A nanobody against a WYL domain-containing protein

The surface this nanobody covers belongs to a WYL domain-containing protein from Pirellulaceae. It takes in a largely nonpolar helical stretch near the C-terminus, together with nearby strands and loops that carry charged side chains. All structures and binding outcomes described here are computed, not measured.

Target sequence: MNRIKSSQQASSRSHAISRVRQQVSKAMRDPDRWVIRITYRDADGVVTDRRVSPTRWKNDYLFRALCTGRGDHRQFDIRRIESIKLDNAADVLMHEGVIKK

Starting binder sequence: QVQLVESGGGLVQAGGSLRLSCAASGRTDGILAMGWFRQAQGKEREFVATITWSDGSTYYTNSVKGRFTISRDDATNTVYLQMNSLKPEDTAIYYCAALHRLSLDRLSERYLEIYWGQGTQVTVSS

Structure prediction before any mutation:
């Protein structure tokens, strides 16, 4: 019972991480079209919405990305991503163009 | 650095048409999307229409669907907004915007920035 339940939970988390990895990689391969919109939990437990352009992987879990705004190149851990969506460039402009700086 | 120059605004009667143009110059090879936003007196800036430069995908705010058409001309780096069946509530300053990705000469480092035009007034009289 406990072993089966623990195995199912680990498999579900592994599928979620694998889907996030695939989405990040897709955006990384076509950065002129795709940006990712993520809900991200930082080390302090604060959850934020971010739109980022992934540039490269550091390892199986960590990737670097450009954020909106000058000089804002940061590292993200896919295990801390709570939701992910690929947005095209027009969708990004639509949303970011109305946000208060 | 991208410079955006808007034209085509003016005064028009309800039911009329206007065509706005916005020409981009400078580092235009980094433009990912362009679009139009508007701000009526006493209101917040609102999205009107955007277009993805690479594939032509478009988005419109609901109140302009079927009346406004955004288009692009790759050869001149120009985006257009054809505005038909204009209504008094379309009165606003219309701003051109561009989402731009800057490439730094180091290790593929890039920045995402939005550049804005100065705006052009559209006034629709009843």

Numbering is sequential along each chain, rather than by an antibody scheme. At the start, binder residues Ala33, Phe37, Phe47, Thr50 and Leu99 cover the target's helical stretch, notably Leu93 and Met94. The binder's Asp55 and Arg101 form salt bridges with target Arg33 and Asp32, respectively, and the far end of CDR3 reaches target Leu66 and His73. Every swap is made in the binder, and each variant is compared with the current lead, the best design up to that point.

S54A with Y59P appears to have no real effect on binding, and the starting design remains the current lead. Binder residue 54 only grazes the target in either form. Proline at 59 loses the tyrosine's hydrogen bond to target Asn88 and its contact with Asp91 but still rests on Ala90 and Met94, suggesting that the aromatic ring is dispensable.

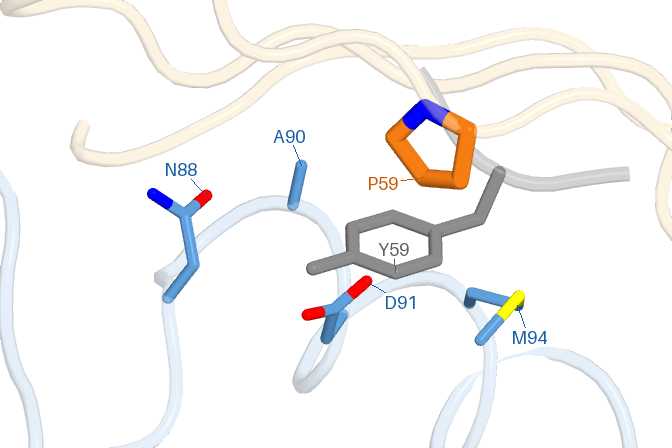
Y59P beside target Asn88, Ala90, Asp91 and Met94, with the old side chain gray, the new one orange and target residues blue. Here and below, any dashes link polar atoms that lie close in one sampled model; some don't hold up in repeat predictions, and the text doesn't count them.

With S103R and L112F, the binder is expected to bind more tightly, and both swaps are kept. Binder residue 103 has no lasting target contact before or after. Phe112 gives up the leucine's backbone hydrogen bond to target Gly69, but keeps Thr68 and also reaches Val35 and Ser53. The broader ring plausibly covers this patch better, although the two swaps are not separated.

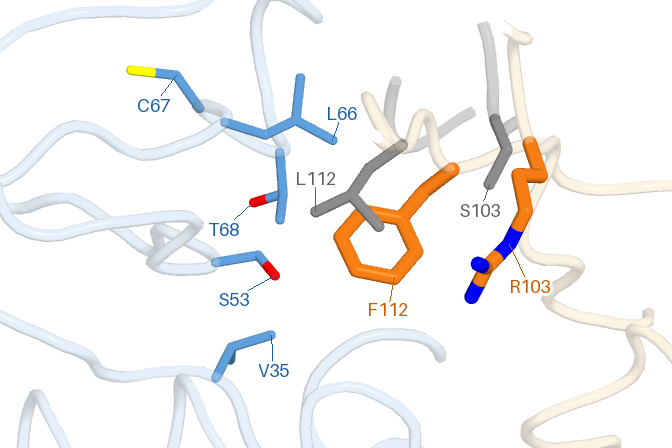
L112F and S103R, with target Val35, Ser53, Leu66 and Thr68.

Judged against the current lead, the combination of R101L, E109D and Y111R confers little change in predicted binding and is set aside. The binder loses Arg101's salt bridge to target Asp32 and its hydrogen bond to the Pro31 backbone, while residues 109 and 111 largely let go of the target. Binder Arg103 now pairs with Asp32, which may offset the losses.

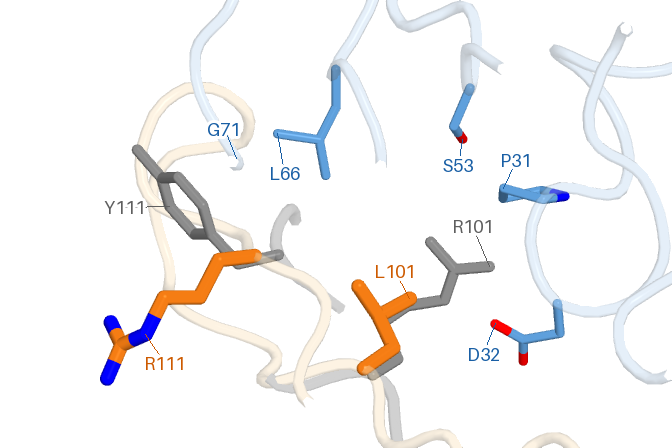
Y111R and R101L, with target Pro31, Asp32, Leu66 and Gly71.

If R101L and Y111E were made, binding would probably be severely compromised. No reliable binding mode emerges, and the current lead stands. The previous variant tolerates Leu101, so suspicion falls on the binder's Glu111, which replaces a ring lying on target Leu66 and Gly71 and could bring negative charge near Asp32. The two variants also differ at 109, however.

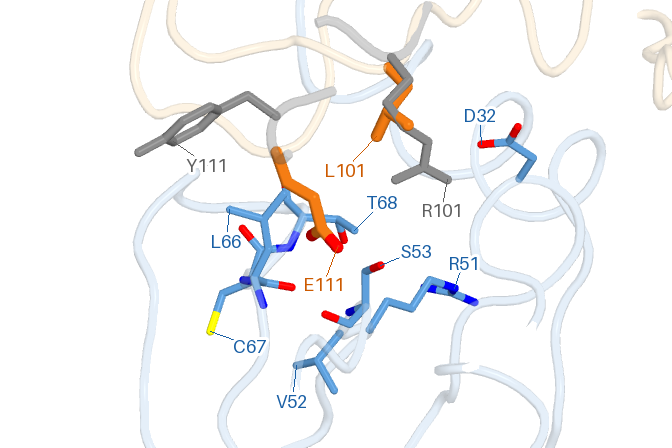
Y111E and R101L laid onto the earlier design's pose, with target Asp32, Ser53, Leu66 and Thr68.

T52S with E109D appears to improve binding, and this variant becomes the current lead. Binder Ser52 keeps a hydrogen bond to target Asn88 but loses the one to the Ala90 backbone, and the shorter Asp109 only brushes His73, where glutamate made fuller contact. These thinner contacts do not explain the gain.

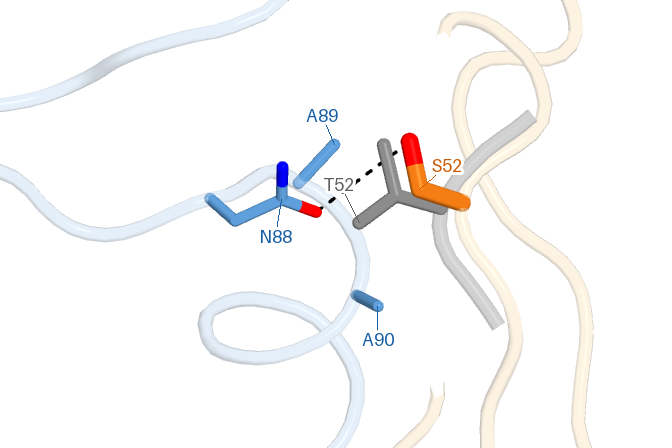
T52S beside target Asn88, Ala89 and Ala90.

With S52T and R101K, the binder is expected to bind less tightly, so neither is kept. Binder Thr52 recovers its hydrogen bond to the target's Ala90 backbone, and Lys101 preserves the salt bridge to Asp32. No lost contact accounts for the decline, though it agrees with the preceding variant in hinting that serine suits position 52 better.

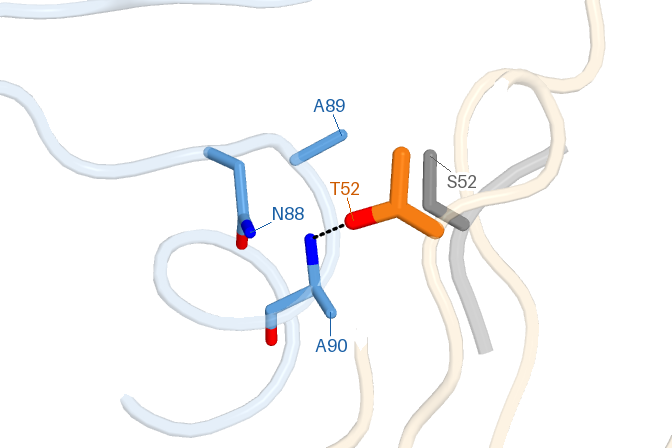
S52T beside target Asn88, Ala89 and Ala90.

Against the current lead, L99I with Y111R confers diminished predicted binding and is dropped. Binder Arg111 leaves the tyrosine's site on target Gly69, Arg70 and Gly71 for Pro31 and a hydrogen bond to Ser53. Ile99 touches the same Ala89, Val92 and Leu93 as leucine, but binder Ala33 slips off Leu93. Isoleucine branches closer to the backbone and may fit less well against the helix.

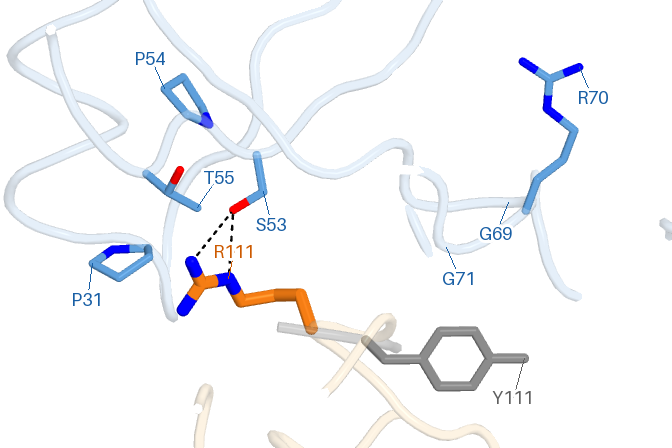
Y111R with target Pro31, Ser53, Gly69, Arg70 and Gly71.

If Y59Q, R110K and Y111R were made, binding would probably be improved, and all three are carried forward. Binder Gln59 hydrogen bonds to target Asp91 while staying on Met94, and residue 110 remains marginal. Arg111 again moves to Pro31 and Ser53, this time adding a hydrogen bond to the Pro31 backbone and a salt bridge with Asp32. That fuller use of its guanidinium group may contribute, though arginine here has not reliably brought a gain.

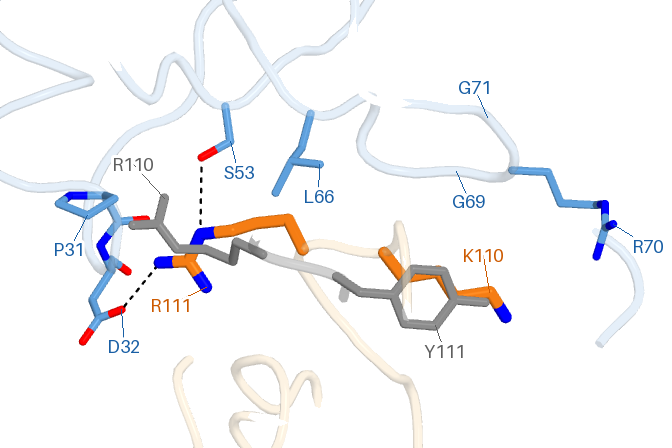
Y111R and R110K, with target Pro31, Asp32, Ser53, Leu66 and Gly69.

D55N with L99Q appears to impair binding greatly, and the current lead is unchanged. The model cannot place this variant with confidence. Asparagine lacks the charge that pairs binder Asp55 with target Arg33, and glutamine puts a polar amide where Leu99 meets nonpolar Ala89, Val92 and Leu93. Either could be costly.

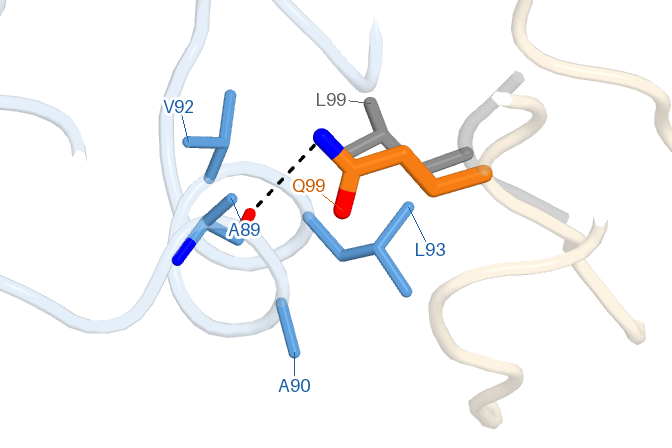
L99Q with target Ala89, Ala90, Val92 and Leu93.

With L32A, A33V and R111F, the binder is expected to bind far less tightly, and the variant is discarded. Binder Ala32 scarcely reaches target Asp32, Val33 adds contact with Ala90, and Phe111 trades the arginine's polar bonds for packing on Val35, Ser53 and Thr68. The pose shifts, and binder Thr50 loses Ala90 and Met94. The new packing seems a poor exchange for those losses.

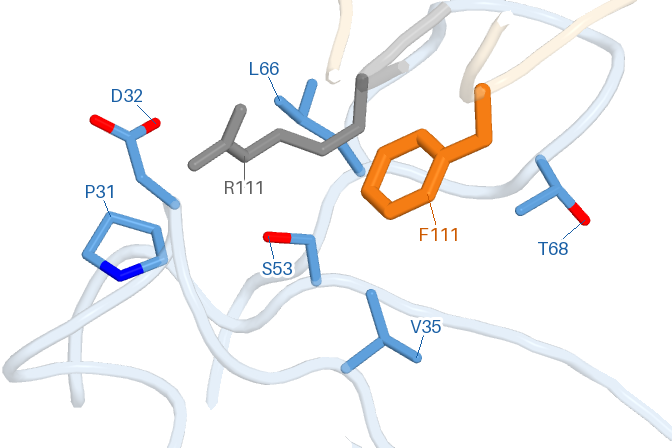
R111F with target Pro31, Asp32, Val35, Ser53 and Thr68.

Relative to the current lead, L32F with G35D confers sharply diminished predicted binding, and neither is adopted. No dependable pose is found. Phenylalanine adds bulk where binder Leu32 meets target Asp32. Binder Gly35 lies just beside target Leu93, so aspartate there may bury a charge against a hydrocarbon surface.

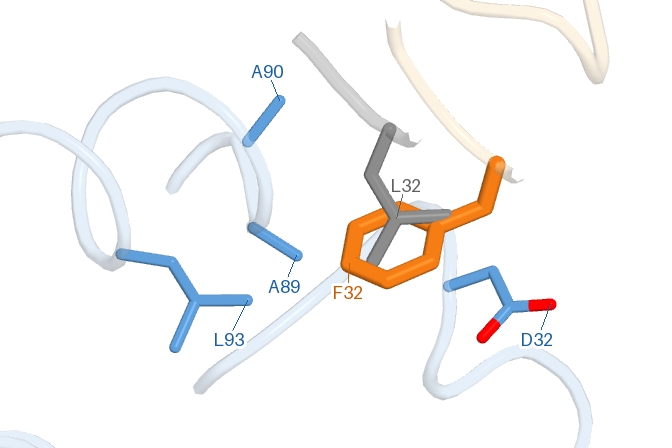
L32F with target Asp32, Ala89, Ala90 and Leu93.

If S52T and R101L were made, binding would probably be badly compromised, so the current lead holds. Binder residue 52 makes only glancing contact either way. Leu101 loses the salt bridge to target Asp32, and although Arg103 steps in again, binder Arg111 loses Pro31 and Thr50 loses its hydrogen bond to Ala90. Since Leu101 was tolerated earlier, the harm may depend on the residues accompanying it.

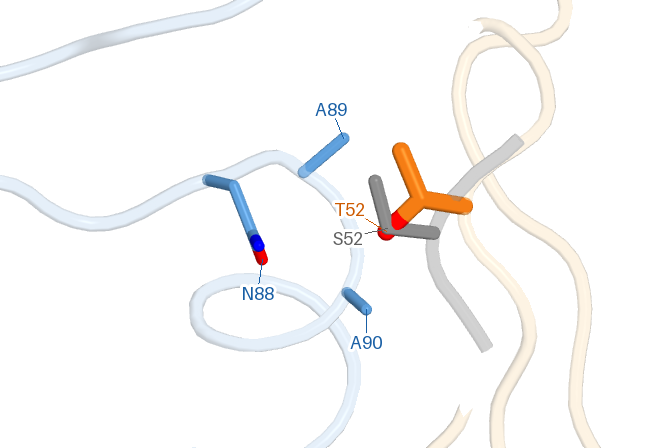
S52T with target Asn88, Ala89 and Ala90.

S52D with Q59L appears to impair binding severely and is not retained. The complex no longer takes a well-defined form. Aspartate puts a charge on the binder close to target Ala89 and Ala90, and leucine cannot make Gln59's hydrogen bond to Asp91. Proline was tolerated at 59 without that bond, which points tentatively to the aspartate.

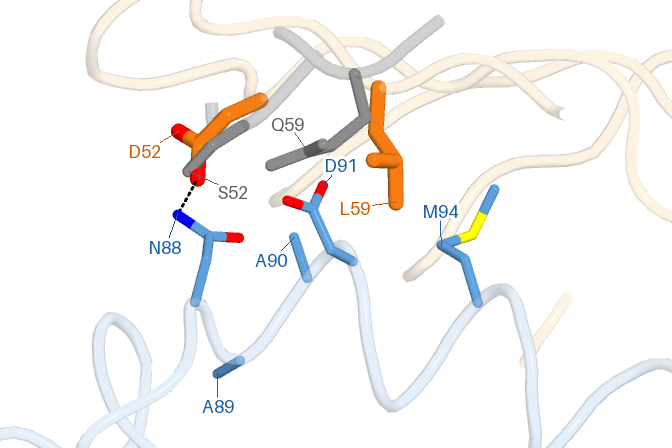
Q59L and S52D, with target Asn88, Ala89, Ala90, Asp91 and Met94.

With A33W and Q59H, the binder is expected to bind much less tightly, leaving the current lead in place. The pose is too uncertain to read. Histidine alters the binder's link to target Asp91 and Met94, but the likelier problem is tryptophan, which may find no room where the small binder Ala33 sits against target Ala89 and Leu93.

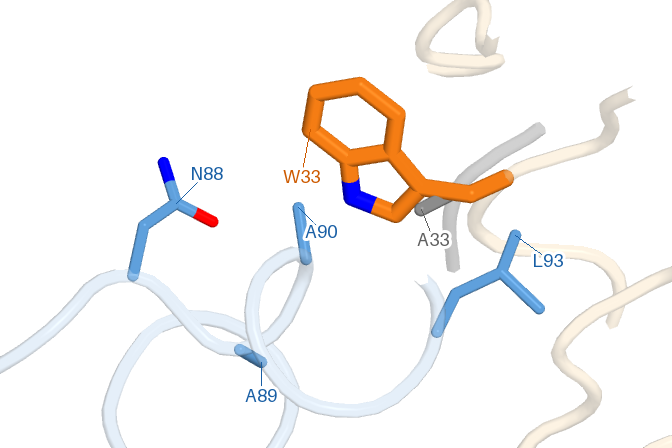
A33W with target Asn88, Ala89, Ala90 and Leu93.

Compared with the current lead, the set of L32Y, G35Y and F112V confers greatly diminished predicted binding and is abandoned. No credible complex results. The tyrosines may crowd the binder's approach to target Asp32 and Leu93, while valine is probably too short to span Val35, Thr68 and Val92 as binder Phe112 does.

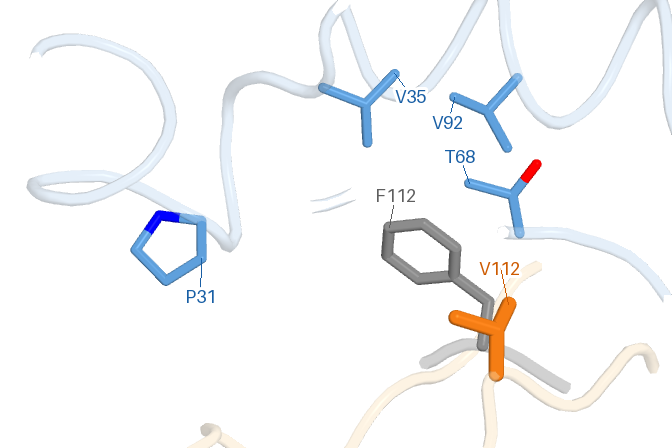
F112V laid onto the earlier design's pose, with target Pro31, Val35, Thr68 and Val92.

If R101L, S108G and K110R were made, binding would probably be improved, and this variant takes over as the current lead. The pose shifts. Binder Leu101 exchanges the Asp32 salt bridge for packing on target Pro31, and Gly108 skims Thr55. Arg110, unlike the marginal lysine, lies across target Pro31, Thr55 and Leu66, with a hydrogen bond from its backbone to His73. Binder Asp109 gains salt bridges to target Arg56 and Arg64, while Ala33 moves from Ala89 and Leu93 to Ala90. Glycine's flexibility may let CDR3 settle onto the strands, but the credit belongs to the set, as Arg110 made little contact in earlier designs.

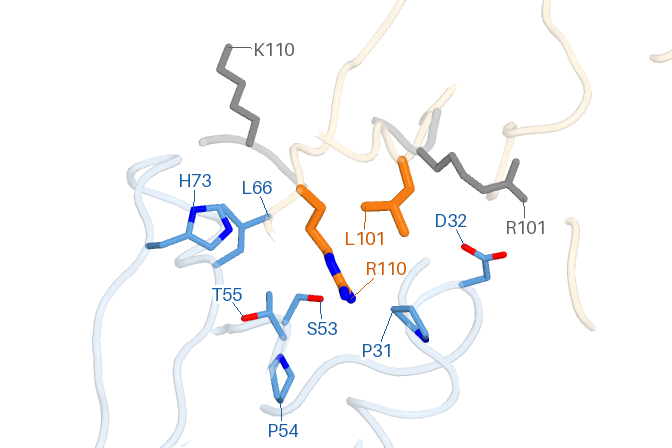
K110R and R101L, with the old binder laid onto the new pose and target Pro31, Asp32, Thr55, Leu66 and His73 drawn.

S52T with R110Q appears to impair binding heavily, and both are rejected. This variant cannot be positioned reliably. Glutamine is neutral and shorter than binder Arg110, so it may fail to span target Pro31, Thr55 and Leu66. Yet residue 52, despite only brushing target Asn88 and Ala90, cannot be excused, because each return to threonine has accompanied a predicted decline.

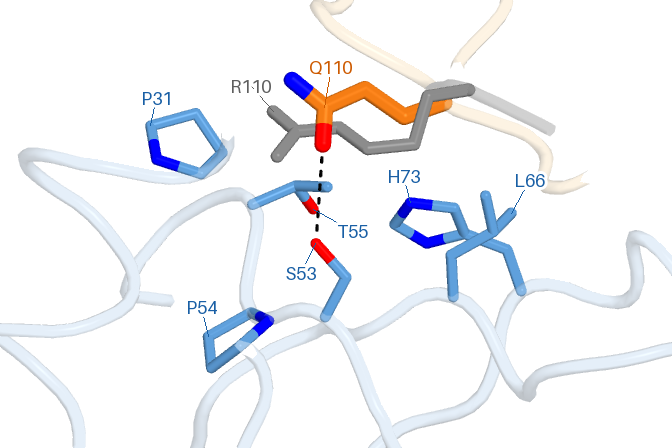
R110Q with target Pro31, Ser53, Thr55, Leu66 and His73.

With Q59K and L99Y, the binder is expected to bind less tightly, and the current lead stays. Binder Lys59 gains a salt bridge to target Asp91 and contact with Met94. Tyr99 meets Val92 and Leu93 as leucine did, but binder Phe112 loses Val92. The larger ring may displace it, at a cost the salt bridge does not repay.

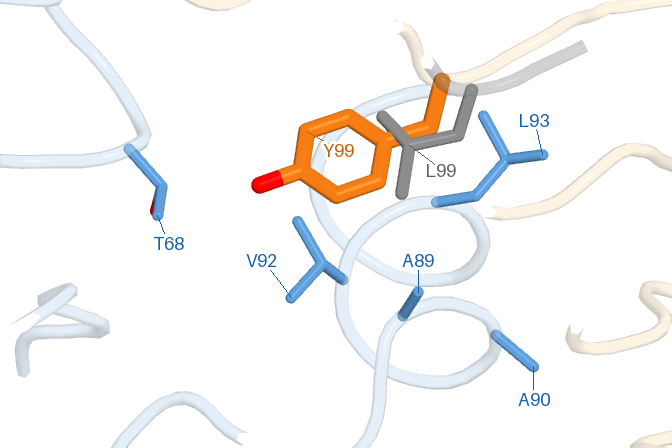
L99Y with target Thr68, Ala89, Val92 and Leu93.

Judged against the current lead, L32I with L102E confers improved predicted binding, and both are kept. Binder Ile32 rests on target Asp32 just as leucine did, and residue 102 has no persistent target contact in either form. The contacts leave this gain unexplained.

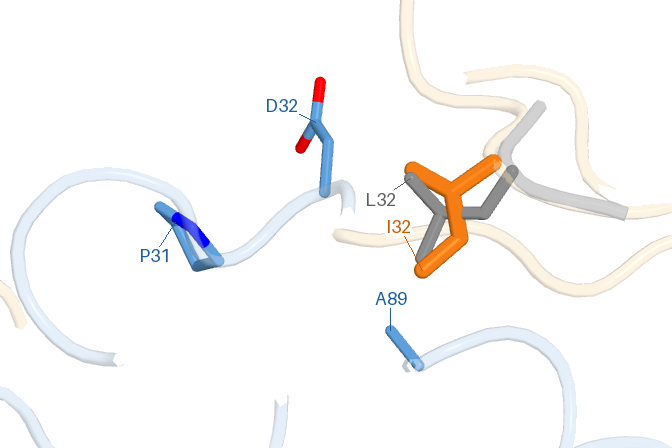
L32I with target Pro31, Asp32 and Ala89.

This last variant is the best overall, with a confidently modelled interface and predicted binding far better than at the start. It carries L32I, T52S, Y59Q, R101L, L102E, S103R, S108G, E109D, Y111R and L112F, with position 110 back at its original arginine.

Final binder sequence: QVQLVESGGGLVQAGGSLRLSCAASGRTDGIIAMGWFRQAQGKEREFVATISWSDGSTQYTNSVKGRFTISRDDATNTVYLQMNSLKPEDTAIYYCAALHLERLDRLGDRRFEIYWGQGTQVTVSS

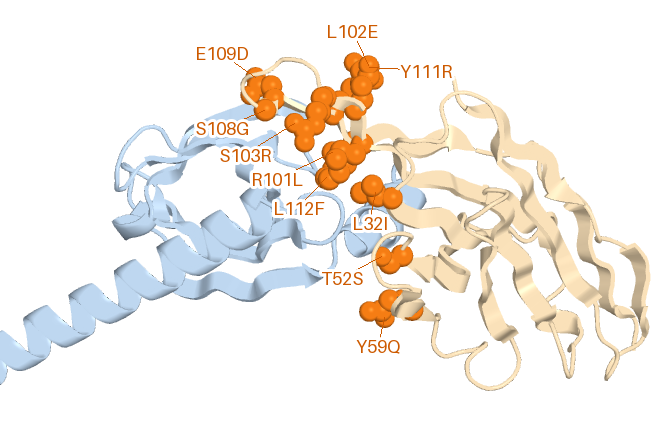
The whole final complex, with the target pale blue, the binder pale orange and side chains that differ from the start as orange spheres.

For this target, the predictions favor nonpolar cover over the helical stretch from Ala90 to Val98, supplied by binder Phe37, Phe47, Thr50, Leu99, Ile114 and Trp116. They favor small residues at binder positions 33 and 35, serine at 52, and medium aliphatic side chains at 32 and 99. Variants that put bulk or charge at these positions all fare worse, though always alongside other swaps.

Over the strands and loops, the favored binder has an aromatic ring at 112 spanning target Val35, Ser53, Leu66, Thr68 and Val92, and an arginine at 110 that lies on Pro31, Thr55 and Leu66 and hydrogen bonds to Ser53 and the Pro54 backbone. Binder aspartates meet the target's arginines, Asp55 pairing with Arg33 and Asp109 with Arg56 and Arg64. Leucine at 101 suits target Pro31 in the final pose, with Gly108 and Arg110 present, but is no general improvement. Binder Gln59 and Arg111 are retained without being prominent in the final interface. The predictions also argue against an acid at 111 or shorter side chains at 110 and 112, and against assuming that an extra hydrogen bond or salt bridge means a better design.